User: A tyrosine sits one helical turn from a pair of arginines in my target, an AraC/XylS-type helix-turn-helix protein from Bacillota. How should a nanobody fit this site?

The target sequence is MSSMDEVIMAINFIEANLTKKMDLDMISGAVHYSKYHLHRVFSDTVGLTIHDYIQRRQLTESAKLLVFSCKPIVQIAFLSGYQSQQAFTNAFTAMYRMPPNMYRENERFSPSE

The starting nanobody is QVQLVESGGGLVQAGGSLRLSCAASGSISEVNIMGWYRQAPGKQREVVATSFGGNYIKYADSVKGRFTISRDNDKNTVDLQMNNLKPEDTADYYCRALVRLRSGTFNLYWGQGTQVTVSS

The two are predicted to dock like this:
Amino acid sequence: MSSMDEVIMAINFIEANLTKKMDLDMISGAVHYSKYHLHRVFSDTVGLTIHDYIQRRQLTESAKLLVFSCKPIVQIAFLSGYQSQQAFTNAFTAMYRMPPNMYRENERFSPSE
Amino acid sequence: QVQLVESGGGLVQAGGSLRLSCAASGSISEVNIMGWYRQAPGKQREVVATSFGGNYIKYADSVKGRFTISRDNDKNTVDLQMNNLKPEDTADYYCRALVRLRSGTFNLYWGQGTQVTVSS
């Protein structure tokens, strides 16, 4: 299996598991490679670390849930792979520059953009 | 099924500018990542610039402040504006994209590359 195939497998595993807490051990186990090798190959191939890829994908999906559902923030946090609402809120705010509840209110009030 | 086509390479004097372009076409549901890689003679391939989702951009340290990546999600294109070019920027430049196919799976694609030569 080439390094390209390994990276593609890792990406498809991540994309199928976005609602779960993921770490490098879980992904490396699924693709049957050492976590050191996977970390390096993924970064060289994709241009982002695995952690950055997962975080941004989970937070992007959470932003959609904030706008297009009525789910409580705590439920969205767990559906985004976070183990607490506080951890989710911190990560979301760092990425979107506002807390999740404010993002929801602003984006629902301005649906055109 | 998916094709990446690069353009814009060529010969330029040091201090000059070039704009590279890459377009993705085919059975595409979504393009998640588009980016530029380069391989200089005698060196290993390196990441130059990466655009993820249109809002996340990362540059190699050697090109920060000189290169600008931009993306048009409607056309599935990515451009690389290269300013203040130096002889060490001489390389083959490759477009790479992470694409979600209409089947739902993700795959990686390369372009054929475009050569950039910067003369002193």

Expert: That tyrosine is the target's Tyr53, and the site is mostly helical, with Gly47 and Leu48 in a loop. All structures and outcomes here are computed, and none is measured. Numbering runs sequentially along each chain, with no antibody scheme. Each mutant is compared with the parent, the best design so far.

User: What does F106L do in the nanobody's CDR3?

Expert: It is predicted to be deleterious. Phe106 packs against the target's Ile11 and Glu15, and its backbone hydrogen-bonds to Asn12. Leucine keeps only the Glu15 contact, so the ring's breadth probably matters. New contacts elsewhere, including a salt bridge from the binder's Arg100 to Glu15, do not compensate.

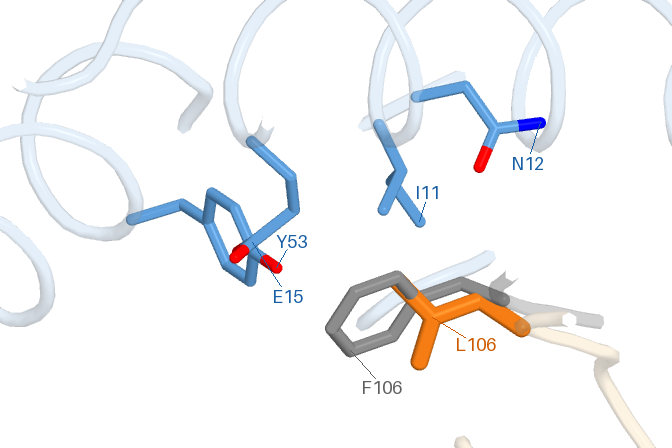
F106L beside target Ile11, Asn12, Glu15 and Tyr53, with the old side chain gray, the new one orange and target residues blue. The close-ups each come from a single predicted structure, whose polar contacts are dashed; the discussion ignores those that don't recur across predictions.

User: And V31I, in CDR1?

Expert: The prediction is neutral. Neither valine nor isoleucine makes steady contact with the target, and the parent stays.

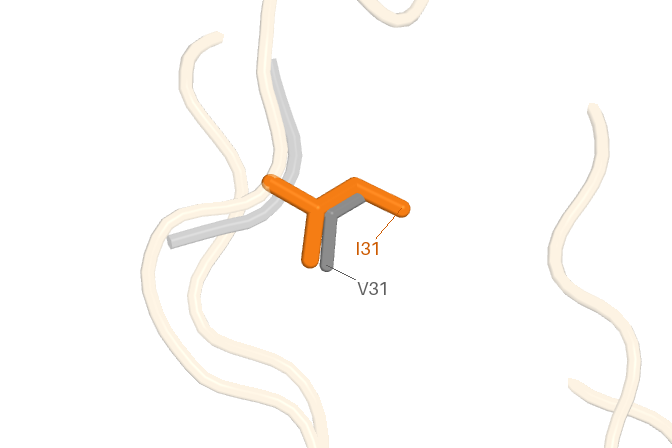
V31I, with no target residue close enough to draw.

User: What about G54E/R96T, in CDR2 and CDR3?

Expert: The modelled interface improves, and this mutant becomes the parent. Arg96 packs on the target's Thr45 and hydrogen-bonds to its backbone, whereas threonine has no steady contact. Position 54 has none before or after. The contacts do not explain the gain, and neither substitution can be credited alone.

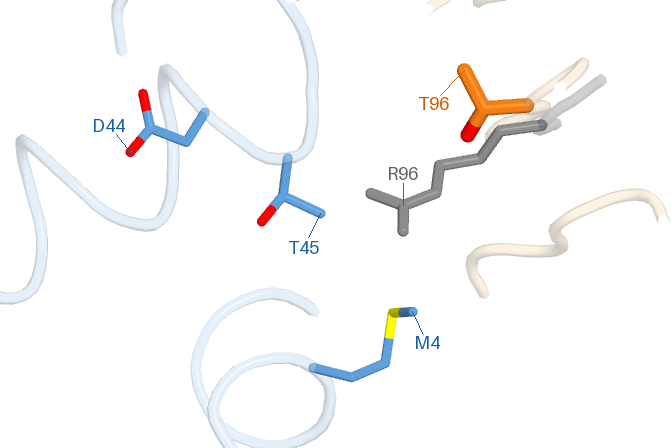
R96T near target Met4, Asp44 and Thr45.

User: How does N32R/Y56H fare, in CDR1 and CDR2?

Expert: It underperforms in silico. Asn32 only grazes the target's Glu15, Tyr53 and Arg57. Arginine forms a salt bridge with Glu15 but presses against the equally positive Arg57. His56 keeps tyrosine's packing on the target's Leu48 and Arg56 and hydrogen-bonds to the latter. Repulsion may be the cost, though either substitution could be responsible.

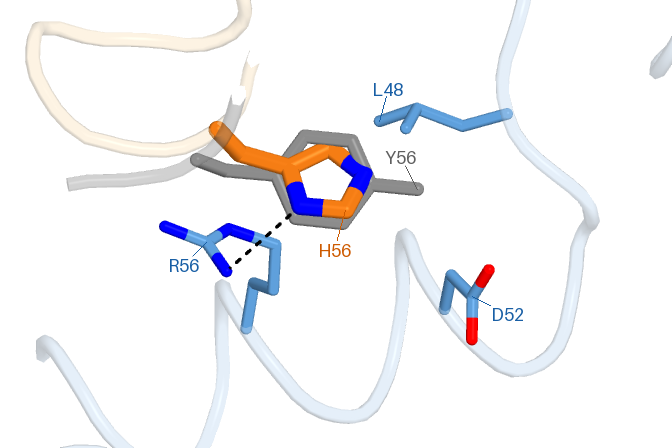
Y56H with target Leu48, Asp52 and Arg56.

User: What happens with N107I in CDR3?

Expert: It comes out far behind in the prediction. Asn107 brushes the target's Ile8, isoleucine makes no steady contact, and the neighbouring Leu108 loses its packing on Ile8. The branched side chain may disturb the loop's shape, since so little direct contact is at stake.

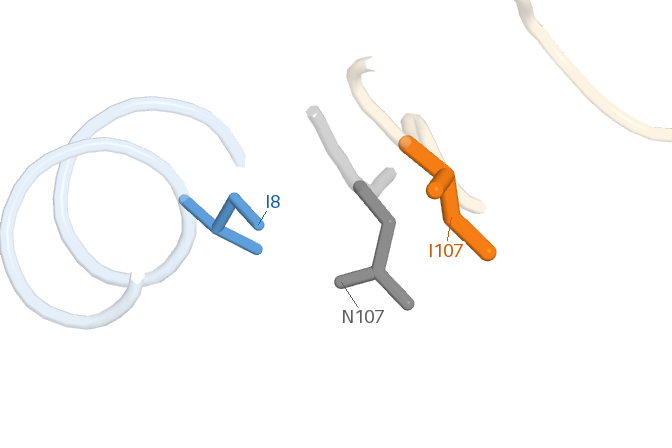
N107I beside target Ile8.

User: And N32D?

Expert: The modelled interface deteriorates. In place of asparagine's light contacts, aspartate makes a salt bridge with the target's Arg57 but lies near the negative Glu15. This mirrors the arginine case: between opposite target charges, either sign seems to buy an attraction at the price of a repulsion.

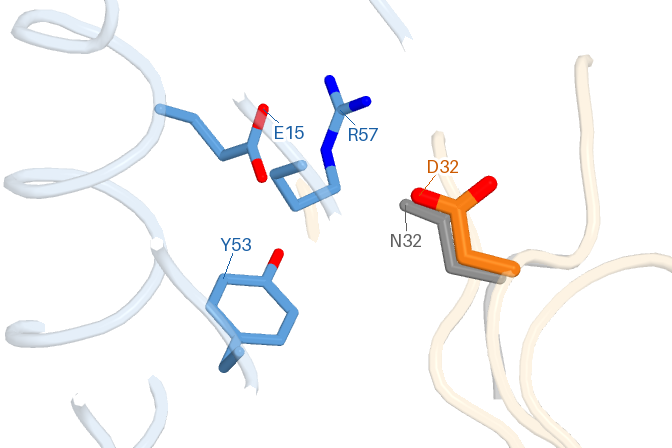
N32D among target Glu15, Tyr53 and Arg57.

User: What does L108H do in CDR3?

Expert: This substitution is predicted to be deleterious. Leu108 packs on the target's Ile8, while histidine lies against Met4 and Thr45 and hydrogen-bonds to the Thr45 backbone. That bond and new polar contacts elsewhere apparently cannot replace leucine's hydrophobic fit.

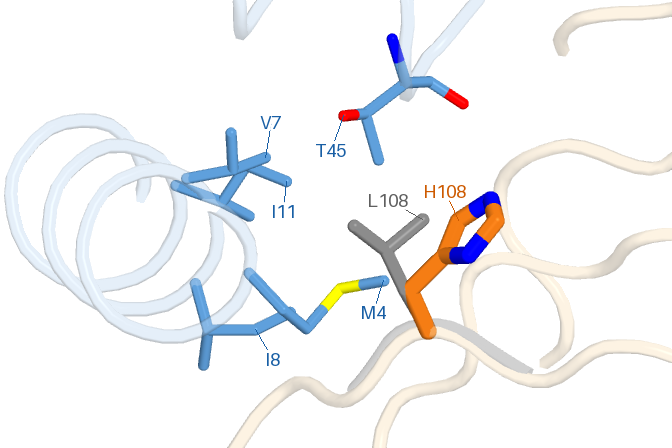
L108H with target Met4, Val7, Ile8, Ile11 and Thr45.

User: Suppose leucine and phenylalanine trade places, as F106L/L108F?

Expert: The mutant underperforms by a wide margin in silico. Leu106 merely skims the target's Ile8, Ile11 and Asn12, without phenylalanine's packing or backbone hydrogen bond. Phe108 leaves Ile8 for Met4, Thr45 and Val46. F106L is already unfavourable alone in the starting design, so the share due to L108F is uncertain.

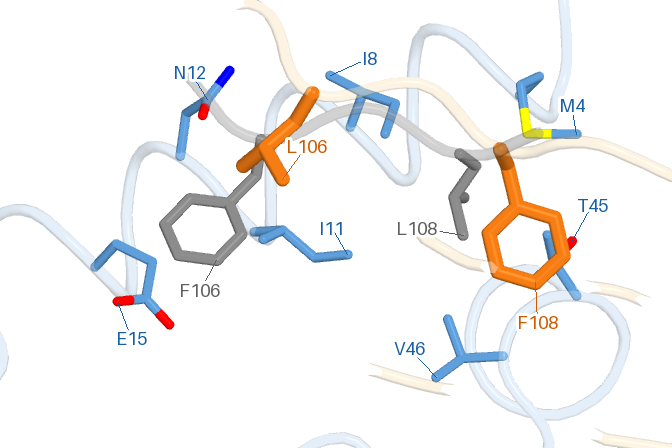
F106L/L108F with target Met4, Ile8, Ile11, Asn12, Glu15, Thr45 and Val46.

User: How about N32I?

Expert: It comes out ahead in the prediction and is carried forward. Isoleucine still lightly touches the target's Tyr53 and Arg57 but no longer Glu15, and the binder's Thr50 gains packing on Leu48. An uncharged, nonpolar side chain may suit the tyrosine ring while avoiding both repulsions, although such faint contacts explain little.

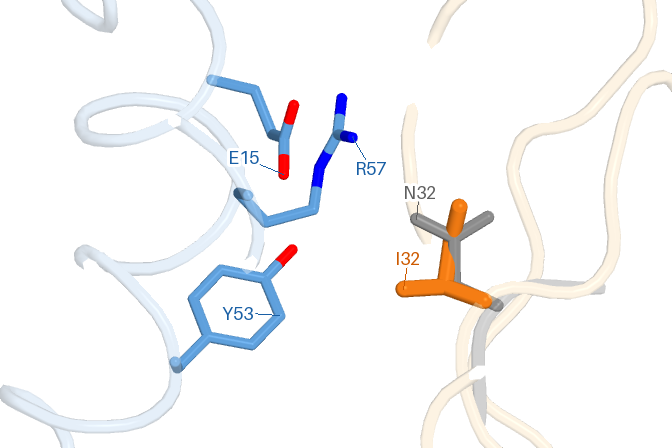
N32I near target Glu15, Tyr53 and Arg57.

User: What does V31I do in this parent?

Expert: Again the outcome is predicted to be neutral. Position 31 has no steady target contact with either side chain, so valine stays.

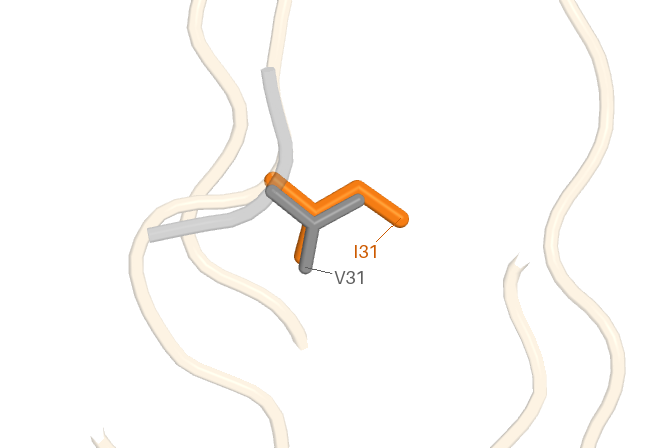
V31I in the Ile32 parent, with no target residue within drawing range.

User: And L108R?

Expert: The modelled interface deteriorates sharply. Leucine packs on the target's Met4 in this parent; arginine keeps that and adds packing and a backbone hydrogen bond at Thr45. Farther off, the binder's Ile33 and Thr50 lose Leu48, its Tyr56 loses a hydrogen bond to Asp52, and its Glu30 nears the like-charged Glu61. A long, charged side chain on this hydrophobic patch may shift the whole nanobody.

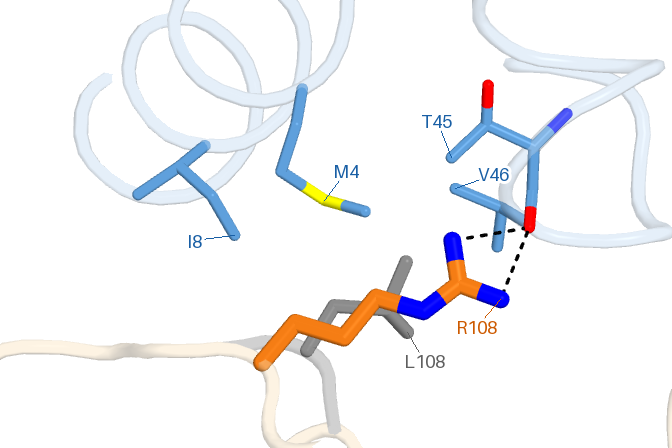
L108R with target Met4, Ile8, Thr45 and Val46.

User: What about L98I, also in CDR3?

Expert: It performs about level with the parent in silico and is not kept. Leu98 packs on the target's Ile11 and Tyr53, isoleucine on Ile11 and Val46. The binder's Ile32 gains packing on Arg57 while its Ile33 loses Leu48. With size and hydrophobicity unchanged, these exchanges seem to balance.

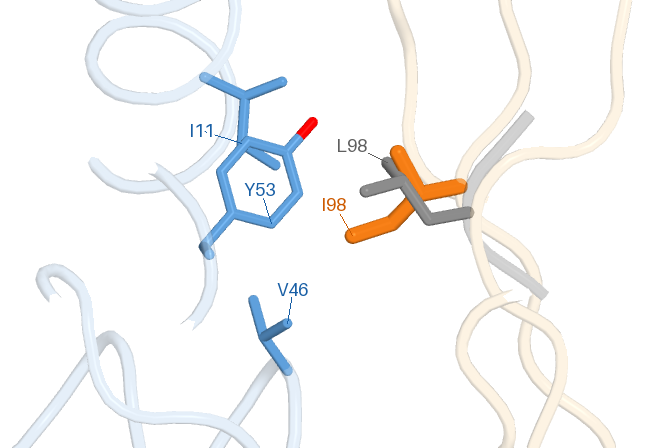
L98I among target Ile11, Val46 and Tyr53.

User: How does I57F fare in CDR2?

Expert: It is predicted to be beneficial, giving a new parent. Neither isoleucine nor phenylalanine touches the target steadily, so contacts offer no explanation. An indirect effect on CDR2's shape is possible but speculative.

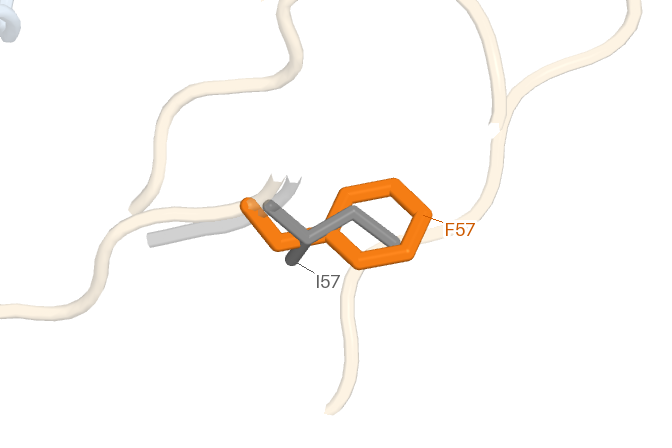
I57F, with no target residue near enough to show.

User: And F52K, in the same loop?

Expert: That mutant falls far behind in the prediction. Phe52 packs on the target's Leu48, Arg56 and Arg57, whereas the lysine version cannot be placed reliably on the target, leaving its contacts unknown. An aromatic ring can lie favourably against arginines; lysine would remove that surface and presumably be repelled.

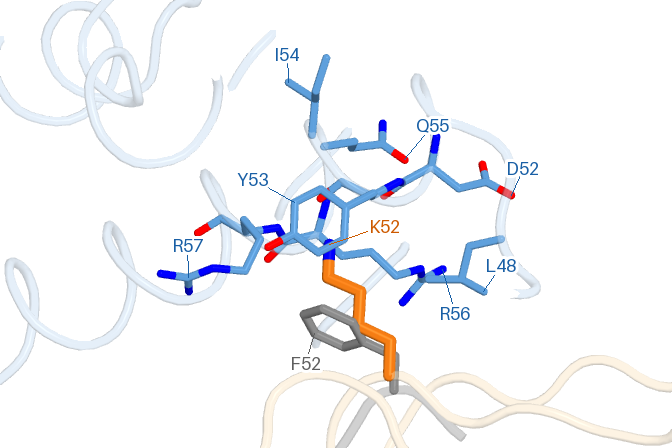
F52K laid onto the parent's pose, with target Leu48, Asp52, Tyr53, Ile54, Gln55, Arg56 and Arg57.

User: What does Y56L do?

Expert: It underperforms the parent in silico. The binder's Tyr56 packs on the target's Leu48 and Arg56 and hydrogen-bonds to Asp52. Leucine retains only Arg56, and the binder's Ile33 also loses Leu48. Tyrosine's combination of a broad ring and a hydroxyl probably suits this partly oily, partly charged spot.

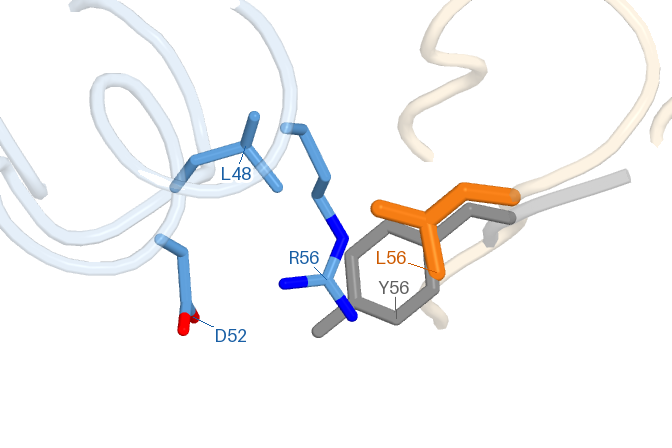
Y56L beside target Leu48, Asp52 and Arg56.

User: And L98W?

Expert: It is predicted to be strongly deleterious. Tryptophan keeps leucine's contact with the target's Ile11 and adds Val7, Ile8, Thr45 and Val46, but gives up Tyr53, while the binder's Ile33 loses Leu48. Since isoleucine tolerates those same two losses, bulk is the likelier problem, perhaps forcing the surrounding interface to rearrange.

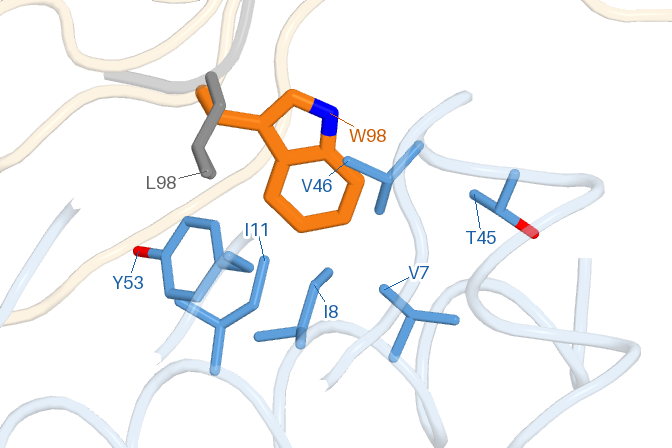
L98W with target Val7, Ile8, Ile11, Thr45, Val46 and Tyr53.

User: What about I32L/N107L?

Expert: The pair comes out behind in the prediction. Leu32 packs on the target's Arg57, where isoleucine only brushes it and Tyr53. Leu107 grazes Ile8 just as asparagine does. These contacts leave the decline unexplained, and neither substitution is isolated, though N107I also fares poorly.

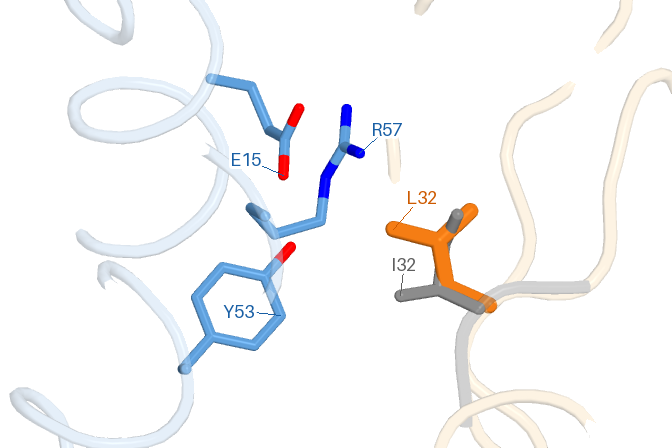
I32L near target Glu15, Tyr53 and Arg57.

User: Which design is best overall, and what does this target want?

Expert: The best carries N32I/G54E/I57F/R96T and comes out far ahead of the start in the prediction, with a confidently modelled interface.

Its sequence is QVQLVESGGGLVQAGGSLRLSCAASGSISEVIIMGWYRQAPGKQREVVATSFGENYFKYADSVKGRFTISRDNDKNTVDLQMNNLKPEDTADYYCTALVRLRSGTFNLYWGQGTQVTVSS

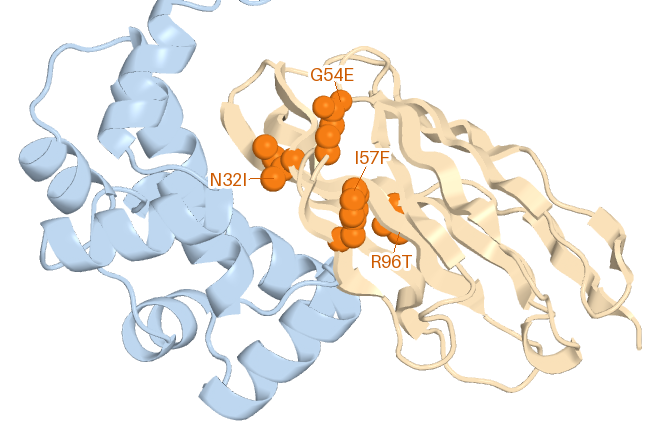
The final complex, with the target pale blue, the binder pale orange and side chains that differ from the start as orange spheres.

The predictions favour aromatic side chains at three binder positions. Phe52 lies against the target's Leu48, Arg56 and Arg57. Tyr56 shares Leu48 and Arg56 and hydrogen-bonds to Asp52. Phe106 covers Ile11, Asn12 and Glu15, with a backbone hydrogen bond to Asn12.

Medium-sized aliphatic side chains are favoured for the hydrophobic patches: leucine or isoleucine at binder position 98, by the target's Ile11, and Leu108 on Met4 and Ile8. The binder's Ile33 packs on Leu48 and Tyr53, its Glu30 pairs with Lys64, and its Lys58 with Asp52, though none of these three is varied.

The predictions also favour keeping Ile32, Asn107, Phe57 and the Glu54/Thr96 pair, despite little or no direct contact. They disfavour charge at 32, lysine at 52, leucine at 56 or 106, tryptophan at 98, isoleucine at 107, and histidine or arginine at 108. On this target, an added contact is a poor guide to predicted binding when it brings a nearby like charge or disturbs existing packing.